# A nanobody against cystathionine beta-synthase

The site on this alphaproteobacterial cystathionine beta-synthase posed a mixed chemical problem. A tyrosine-bearing helix end lay beside an acidic loop and a short strand, so a binder had to accommodate aromatic rings, carboxylates and exposed backbone together. All structures and binding outcomes here were predictions, and none was checked by experiment.

Target sequence: MRRHREKIDGFIAAVGSGGTLAGVALALRARNKDIKIALADPEGAALYSYYTSGELKSSGSSITEGIGQGRITANIADLEVDMAYQIPDSEALPYIFDLAEHEGMCLGGSSGINIAGAVRMAREMGPGHTIITVLADYGNRYQSKLFNPEFLRSKSLPTPAWLKHGQDIDITAVMEAEES

Starting nanobody: QVQLVESGGGSVQAGGSLRLSCVASGDTFSTFTIGWFRQAPGKEREGVAALKVSDGTTYYADSVKGRFTVSLDNAKNTVYLQMNSLKPEDTALYYCAAQVSRIRRDPLGPDYNYWGQGTQVTVSA

Backbone model:
Amino acid sequence: MRRHREKIDGFIAAVGSGGTLAGVALALRARNKDIKIALADPEGAALYSYYTSGELKSSGSSITEGIGQGRITANIADLEVDMAYQIPDSEALPYIFDLAEHEGMCLGGSSGINIAGAVRMAREMGPGHTIITVLADYGNRYQSKLFNPEFLRSKSLPTPAWLKHGQDIDITAVMEAEES
Amino acid sequence: QVQLVESGGGSVQAGGSLRLSCVASGDTFSTFTIGWFRQAPGKEREGVAALKVSDGTTYYADSVKGRFTVSLDNAKNTVYLQMNSLKPEDTALYYCAAQVSRIRRDPLGPDYNYWGQGTQVTVSA
Repeated sequence: MRRHREKIDGFIAAVGSGGTLAGVALALRARNKDIKIALADPEGAALYSYYTSGELKSSGSSITEGIGQGRITANIADLEVDMAYQIPDSEALPYIFDLAEHEGMCLGGSSGINIAGAVRMAREMGPGHTIITVLADYGNRYQSKLFNPEFLRSKSLPTPAWLKHGQDIDITAVMEAEES
Repeated sequence: QVQLVESGGGSVQAGGSLRLSCVASGDTFSTFTIGWFRQAPGKEREGVAALKVSDGTTYYADSVKGRFTVSLDNAKNTVYLQMNSLKPEDTALYYCAAQVSRIRRDPLGPDYNYWGQGTQVTVSA
């Protein structure tokens, strides 16, 4: 059976400064009033509670950086979303490690949150939908945490077997070698 | 915790008017969407009107447009449903509901977080 749809059905992203989710939502909604816009929020951050209950509540428990705000900025003050997902690090990290190992993609923690959120959104919307997300960060700036097995184990987070103790990982070099 | 109390129901002849009140408790009232729903015997509950408190935006079902008006009294945390030109088919149990979420939802759809007990409106021919 062939797909007959040529349009984007959904967009999901985490919020760092707020401009990406709000700006993309505005542009997509101008073209398609039925598009589904979703928030992917790291567990422990406050925006999930703001969107689902109206209250900003945070615990500060995620290892992801640059996303998961604890306050409402002007960029997101008027933004409504159609769905919101709270994503634990344990759900997000395997996507990052799988893509590094099998696809040669060097991605940061925000990309893992976005991918995990997109998977949840796809499951909720059902088959036959096209969902877009943002892969904004590279993993090389996260080597003290994201690619550090002692740090990951100290947080009881998924730690891939190929990740060695104290090893500096040049994900960019690995990706270039695999793409040739 | 959000609580909603409806009042103002009663009996009226066709062509008459009633005003329902919905008093909401809660510190975050300014972020609520308040919806009015009705359920006639043997029928599914349906959304008739709604008001987004933050900007005053209103929504109406086609069956009540031009006859019903929602309005807001922020000082009293109260939303009113003014019902004019009432018809016998408006007879129903009327509910106030609050949506505290900022997830976009059909304002006349059933996905509301809190519900009142209902107030009866009876319109005789």

Residues were numbered sequentially along each chain, not by an antibody scheme. At the start, the binder's CDR3 ran from Val100 to Arg104 across both the helix end and the acidic loop, while its CDR2 Lys52 formed a salt bridge with target Glu80. Each round mutated the best design so far, the incumbent, and was compared with it.

## CDR3 between the helix and the acidic loop

Round 1 introduced R102L. The binder's Arg102 had rested against target Tyr50 and Tyr51 and hydrogen-bonded to the backbones of Tyr51 and Ala77. The calculation favored the mutation, and it was carried forward. Leu102 kept both tyrosine contacts and traded those hydrogen bonds for a main-chain bond with target Val81, while binder Arg104 gained a salt bridge to Glu80. Leucine probably suited the aromatic surface and let the loop settle differently.

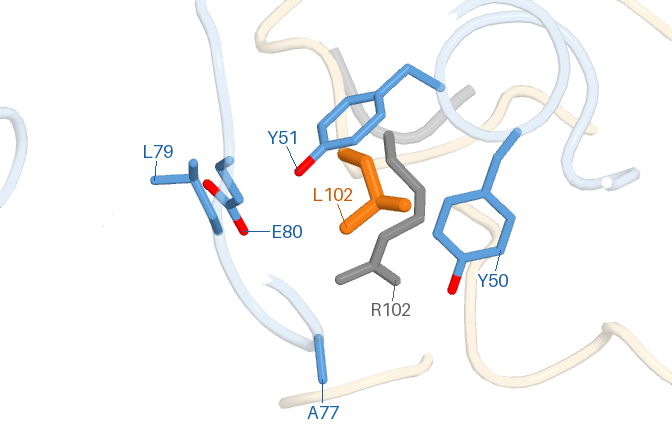
R102L near target Tyr50, Tyr51 and Glu80, with the old side chain gray, the new one orange and target residues blue. The close-ups each come from a single predicted structure, whose polar contacts are dashed; the text follows the consensus of the predictions, so the two can differ.

Round 2 tested I103P, replacing a CDR3 isoleucine that lay against target Tyr51 and Thr52. The variant was predicted to bind far worse, and no reliable pose emerged. Proline may have distorted a stretch in which both neighbors made main-chain bonds with target Val81.

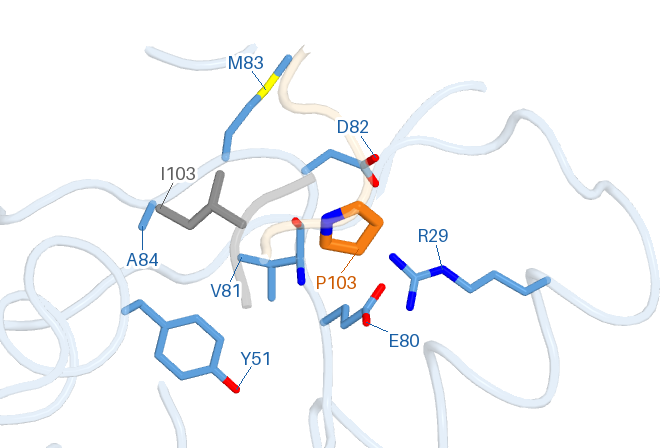
I103P laid onto the earlier design's pose, near target Tyr51, Val81 and Met83.

In round 3, V100L lengthened a CDR3 side chain that contacted target Tyr51, Thr52 and Ser53. The calculation strongly disfavored it and could not place the binder with confidence. The helix end seemed to leave little room for a longer side chain.

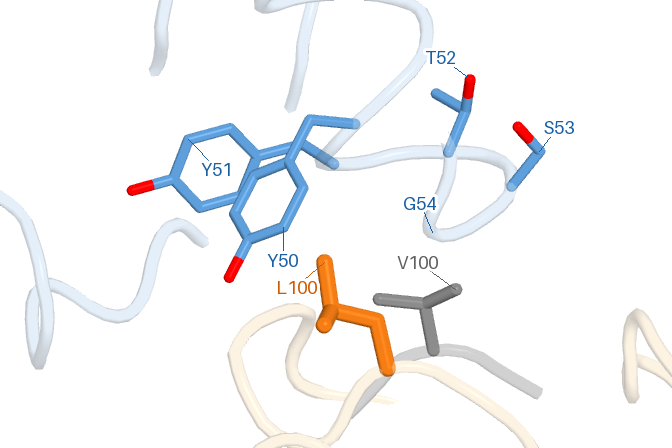
V100L beside target residues Tyr50 to Gly54.

Round 4 combined R104L+Y114G in CDR3. Arg104 had paired with target Glu80, touched Asp82 and bonded to Val81 through its backbone, although it sat near the like charge of Arg29. Tyr114 had hydrogen-bonded to the backbone of target Ser53. The pair was expected to hurt badly, and the pose became uncertain. Losing either the charge or the tyrosine could have been responsible.

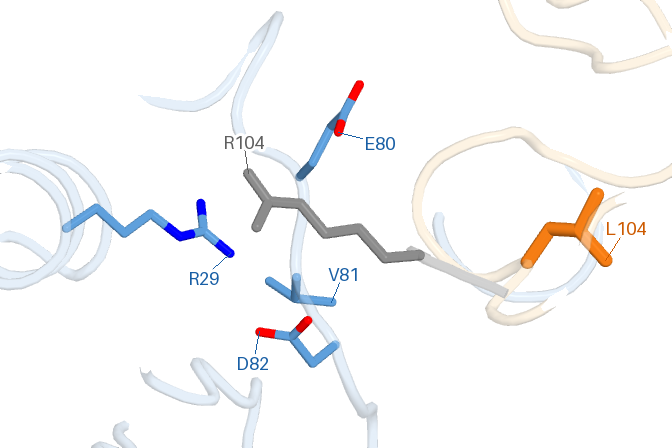
R104L laid onto the earlier design's pose, near target Arg29, Glu80, Val81 and Asp82.

## Around the helix end

Round 5 made F32L in CDR1, where the phenylalanine only grazed target Ser53. Predicted binding was far worse, with no dependable pose. So slight a contact did not explain the result, though the ring may have supported the binder's own loops.

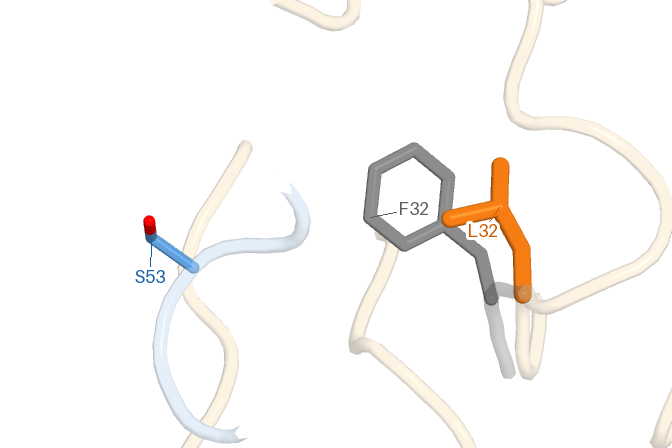
F32L near target Ser53.

Round 6 tried V100L+S101T. The binder's Val100 sat against target Tyr51, Thr52 and Ser53, and its Ser101 brushed Glu80. This pair was heavily disfavored by the calculation and gave no convincing complex. V100L alone had done the same, so the threonine offered no rescue and its own effect remained unknown.

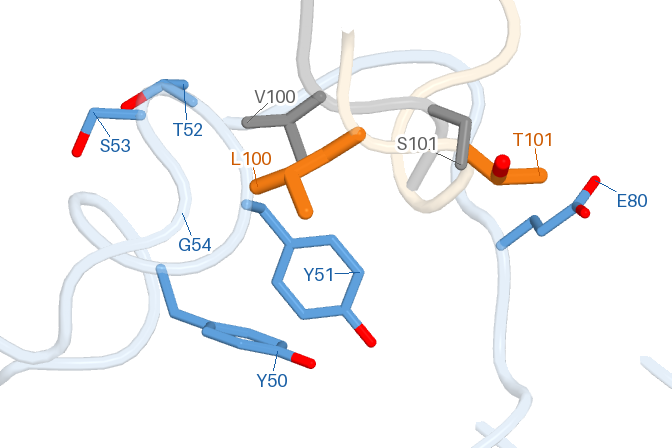
V100L+S101T beside target Tyr50 to Gly54 and Glu80.

Round 7 put V100P at the same valine, over target Tyr51, Thr52 and Ser53. The variant was predicted to bind better and became the incumbent. Pro100 retained those contacts. Binder Ile103 left target Thr52 and reached Val81 and Met83, and Arg104 gained a salt bridge with Asp82. The compact ring plausibly fitted where leucine had not, while steadying the loop.

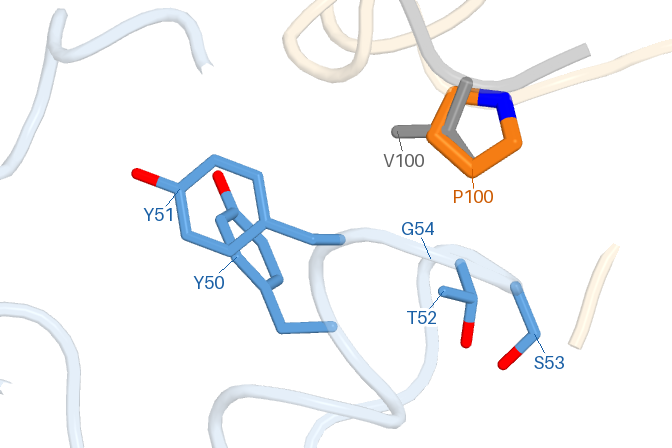
V100P beside target residues Tyr50 to Gly54.

## The tyrosine patch and its acidic rim

Round 8 brought T31R to CDR1, whose threonine had only a glancing contact with target Tyr50. The calculation was essentially indifferent, and the incumbent stayed. The arginine also merely skimmed Tyr50, apparently finding no useful partner.

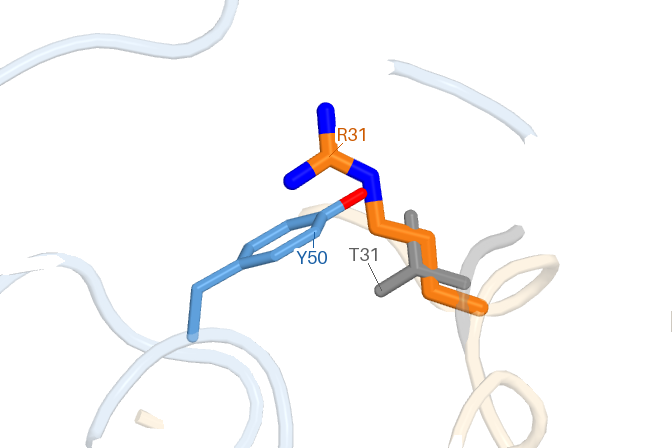
T31R near target Tyr50.

Round 9 paired T31R+L102R. Binder Thr31 still made little contact with target Tyr50, while Leu102 now leaned on Tyr51 and kept its main-chain bond with Val81. The calculation favored the pair, and both mutations were kept. Arg31 settled against Tyr50 and hydrogen-bonded to the backbone of target Gly54. Arg102 held the Val81 bond, lay along both tyrosines and formed salt bridges with target Asp78 and Glu80.

Because T31R alone had been neutral, the gain probably depended on Arg102, though cooperation between the two was possible. This reversed the mutation of round 1. The original arginine had lacked these salt bridges, so its value seemed to depend on how the surrounding loops, now including Pro100, presented it.

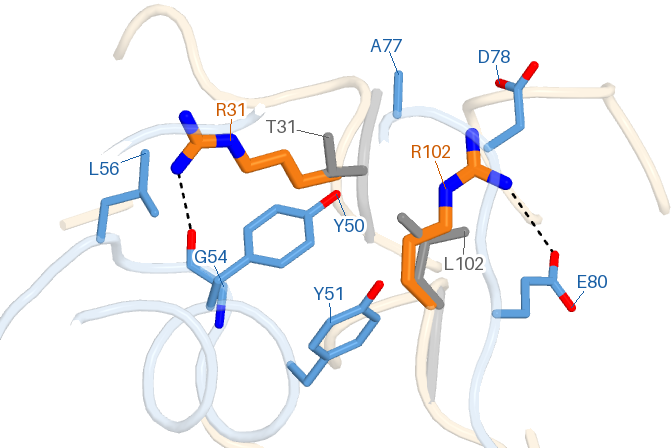
T31R+L102R near target Tyr50, Tyr51, Gly54, Asp78 and Glu80.

Round 10 followed with R102G, removing the binder side chain that spanned the target's tyrosines, Asp78 and Glu80. The mutation was expected to hurt. Only the main-chain bond with Val81 survived at that position, suggesting that the side chain's packing and charge had added to what the backbone supplied.

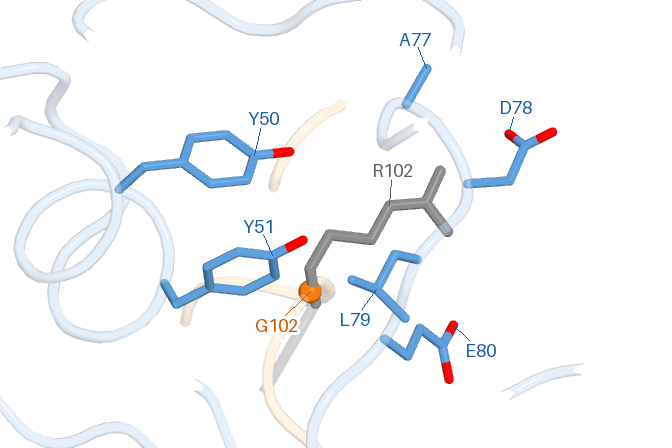
R102G near target Tyr50, Tyr51, Asp78 and Glu80.

## The backbone edge from Thr52 to Glu55

Round 11 tested R105F. This CDR3 arginine had lain against target Thr52 and hydrogen-bonded to its backbone. The variant was predicted to bind much worse. Phe105 found no lasting contact, and although binder Arg102 gained a bond to the Ala77 backbone, it lost its Glu80 salt bridge. Binder Phe32 and Pro100 also lost contact with Gly54 and Tyr51, respectively. A ring with no hydrogen-bond donor presumably could not replace the arginine.

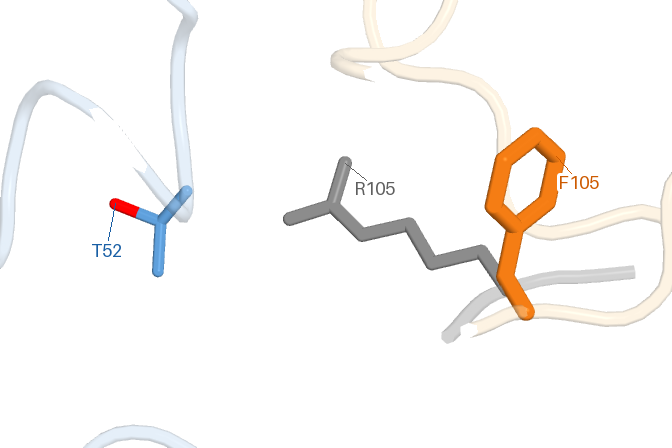
R105F near target Thr52.

Round 12 joined P100Q+R105G. Binder Pro100 had covered target Tyr51 through Gly54, and Arg105 had held Thr52. The calculation strongly disfavored the combination, leaving no trustworthy pose. A longer side chain at position 100 and the loss of Arg105 were both plausible causes, and this round could not separate them.

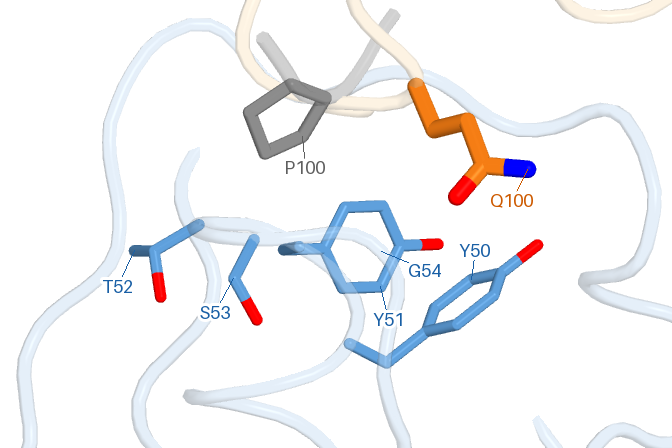
P100Q beside target residues Tyr50 to Gly54.

In round 13, R31I replaced the CDR1 arginine that contacted target Tyr50 and bonded to the Gly54 backbone. Predicted binding was about unchanged, so the incumbent remained. Ile31 rested against Gly54 without the hydrogen bond, and binder Arg102 exchanged its Glu80 salt bridge for a bond to the Ala77 backbone. Neither lost interaction appeared essential.

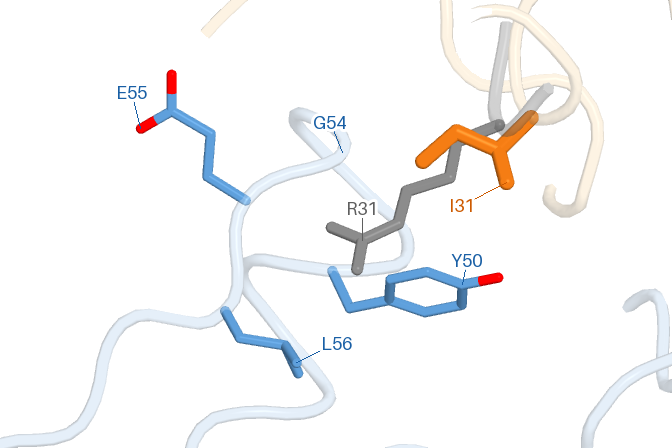
R31I near target Tyr50, Gly54, Glu55 and Leu56.

Round 14 made Y114F, removing the hydroxyl from a CDR3 tyrosine that touched target Ser53 and hydrogen-bonded to its backbone and to Glu55. This was disfavored by the calculation. Phe114 still touched Glu55 but made neither bond, which pointed to the hydroxyl as the useful group on this polar edge.

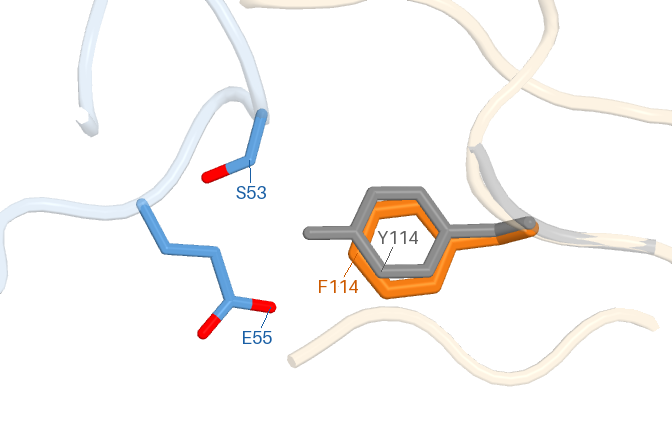
Y114F near target Ser53 and Glu55.

Round 15 tried R105S at the binder arginine that touched target Thr52 and bonded to its backbone. The mutation was expected to hurt severely, and Ser105 kept no stable hold on the target. Serine could donate a hydrogen bond but was probably too short. Together with the phenylalanine result, this suggested a need for both reach and a donor.

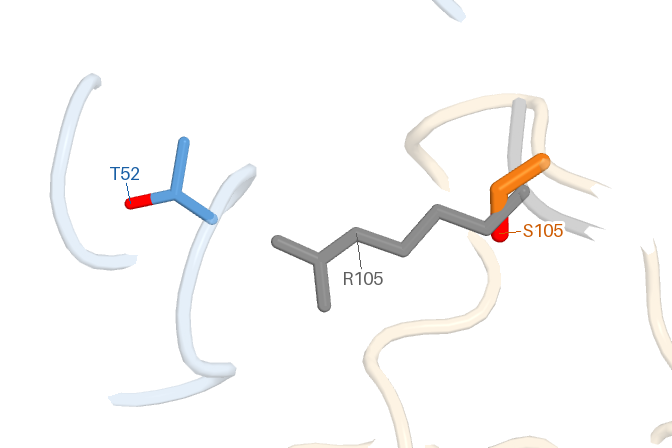
R105S near target Thr52.

## What the site asked of a binder

The best design was the incumbent from round 9. It differed from the start by T31R+V100P, with arginine restored at position 102. It was predicted to bind far better than the starting nanobody, through a confidently modelled interface.

Final nanobody: QVQLVESGGGSVQAGGSLRLSCVASGDTFSRFTIGWFRQAPGKEREGVAALKVSDGTTYYADSVKGRFTVSLDNAKNTVYLQMNSLKPEDTALYYCAAQPSRIRRDPLGPDYNYWGQGTQVTVSA

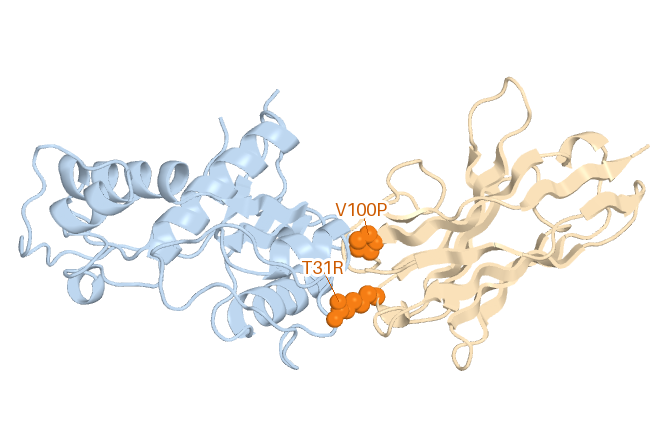
The whole final complex, with the target pale blue, the binder pale orange and the side chains that differ from the start as orange spheres.

The predictions favored an interface carried mainly by CDR3. Against the target's helix end, they preferred a compact residue at binder position 100, with proline ahead of valine. In the final setting, position 102 was best served by arginine, whose stem covered Tyr50 and Tyr51 while its charge reached the acidic loop. Hydrophobic Ile103 met target Tyr51, Val81 and Met83. Binder Arg104 and Lys52 complemented Asp82 and Glu80, although neither was tested alone.

Along the target's exposed backbone, the predictions favored long hydrogen-bond donors, with binder Arg105 reaching Thr52 and Tyr114 reaching Ser53 and Glu55. They also favored keeping Phe32 despite its modest contact, whereas position 31 tolerated quite different side chains. The changes to avoid were leucine at 32 or 100, glycine at 102, proline at 103, a short or nonpolar residue at 105, and loss of the hydroxyl at 114.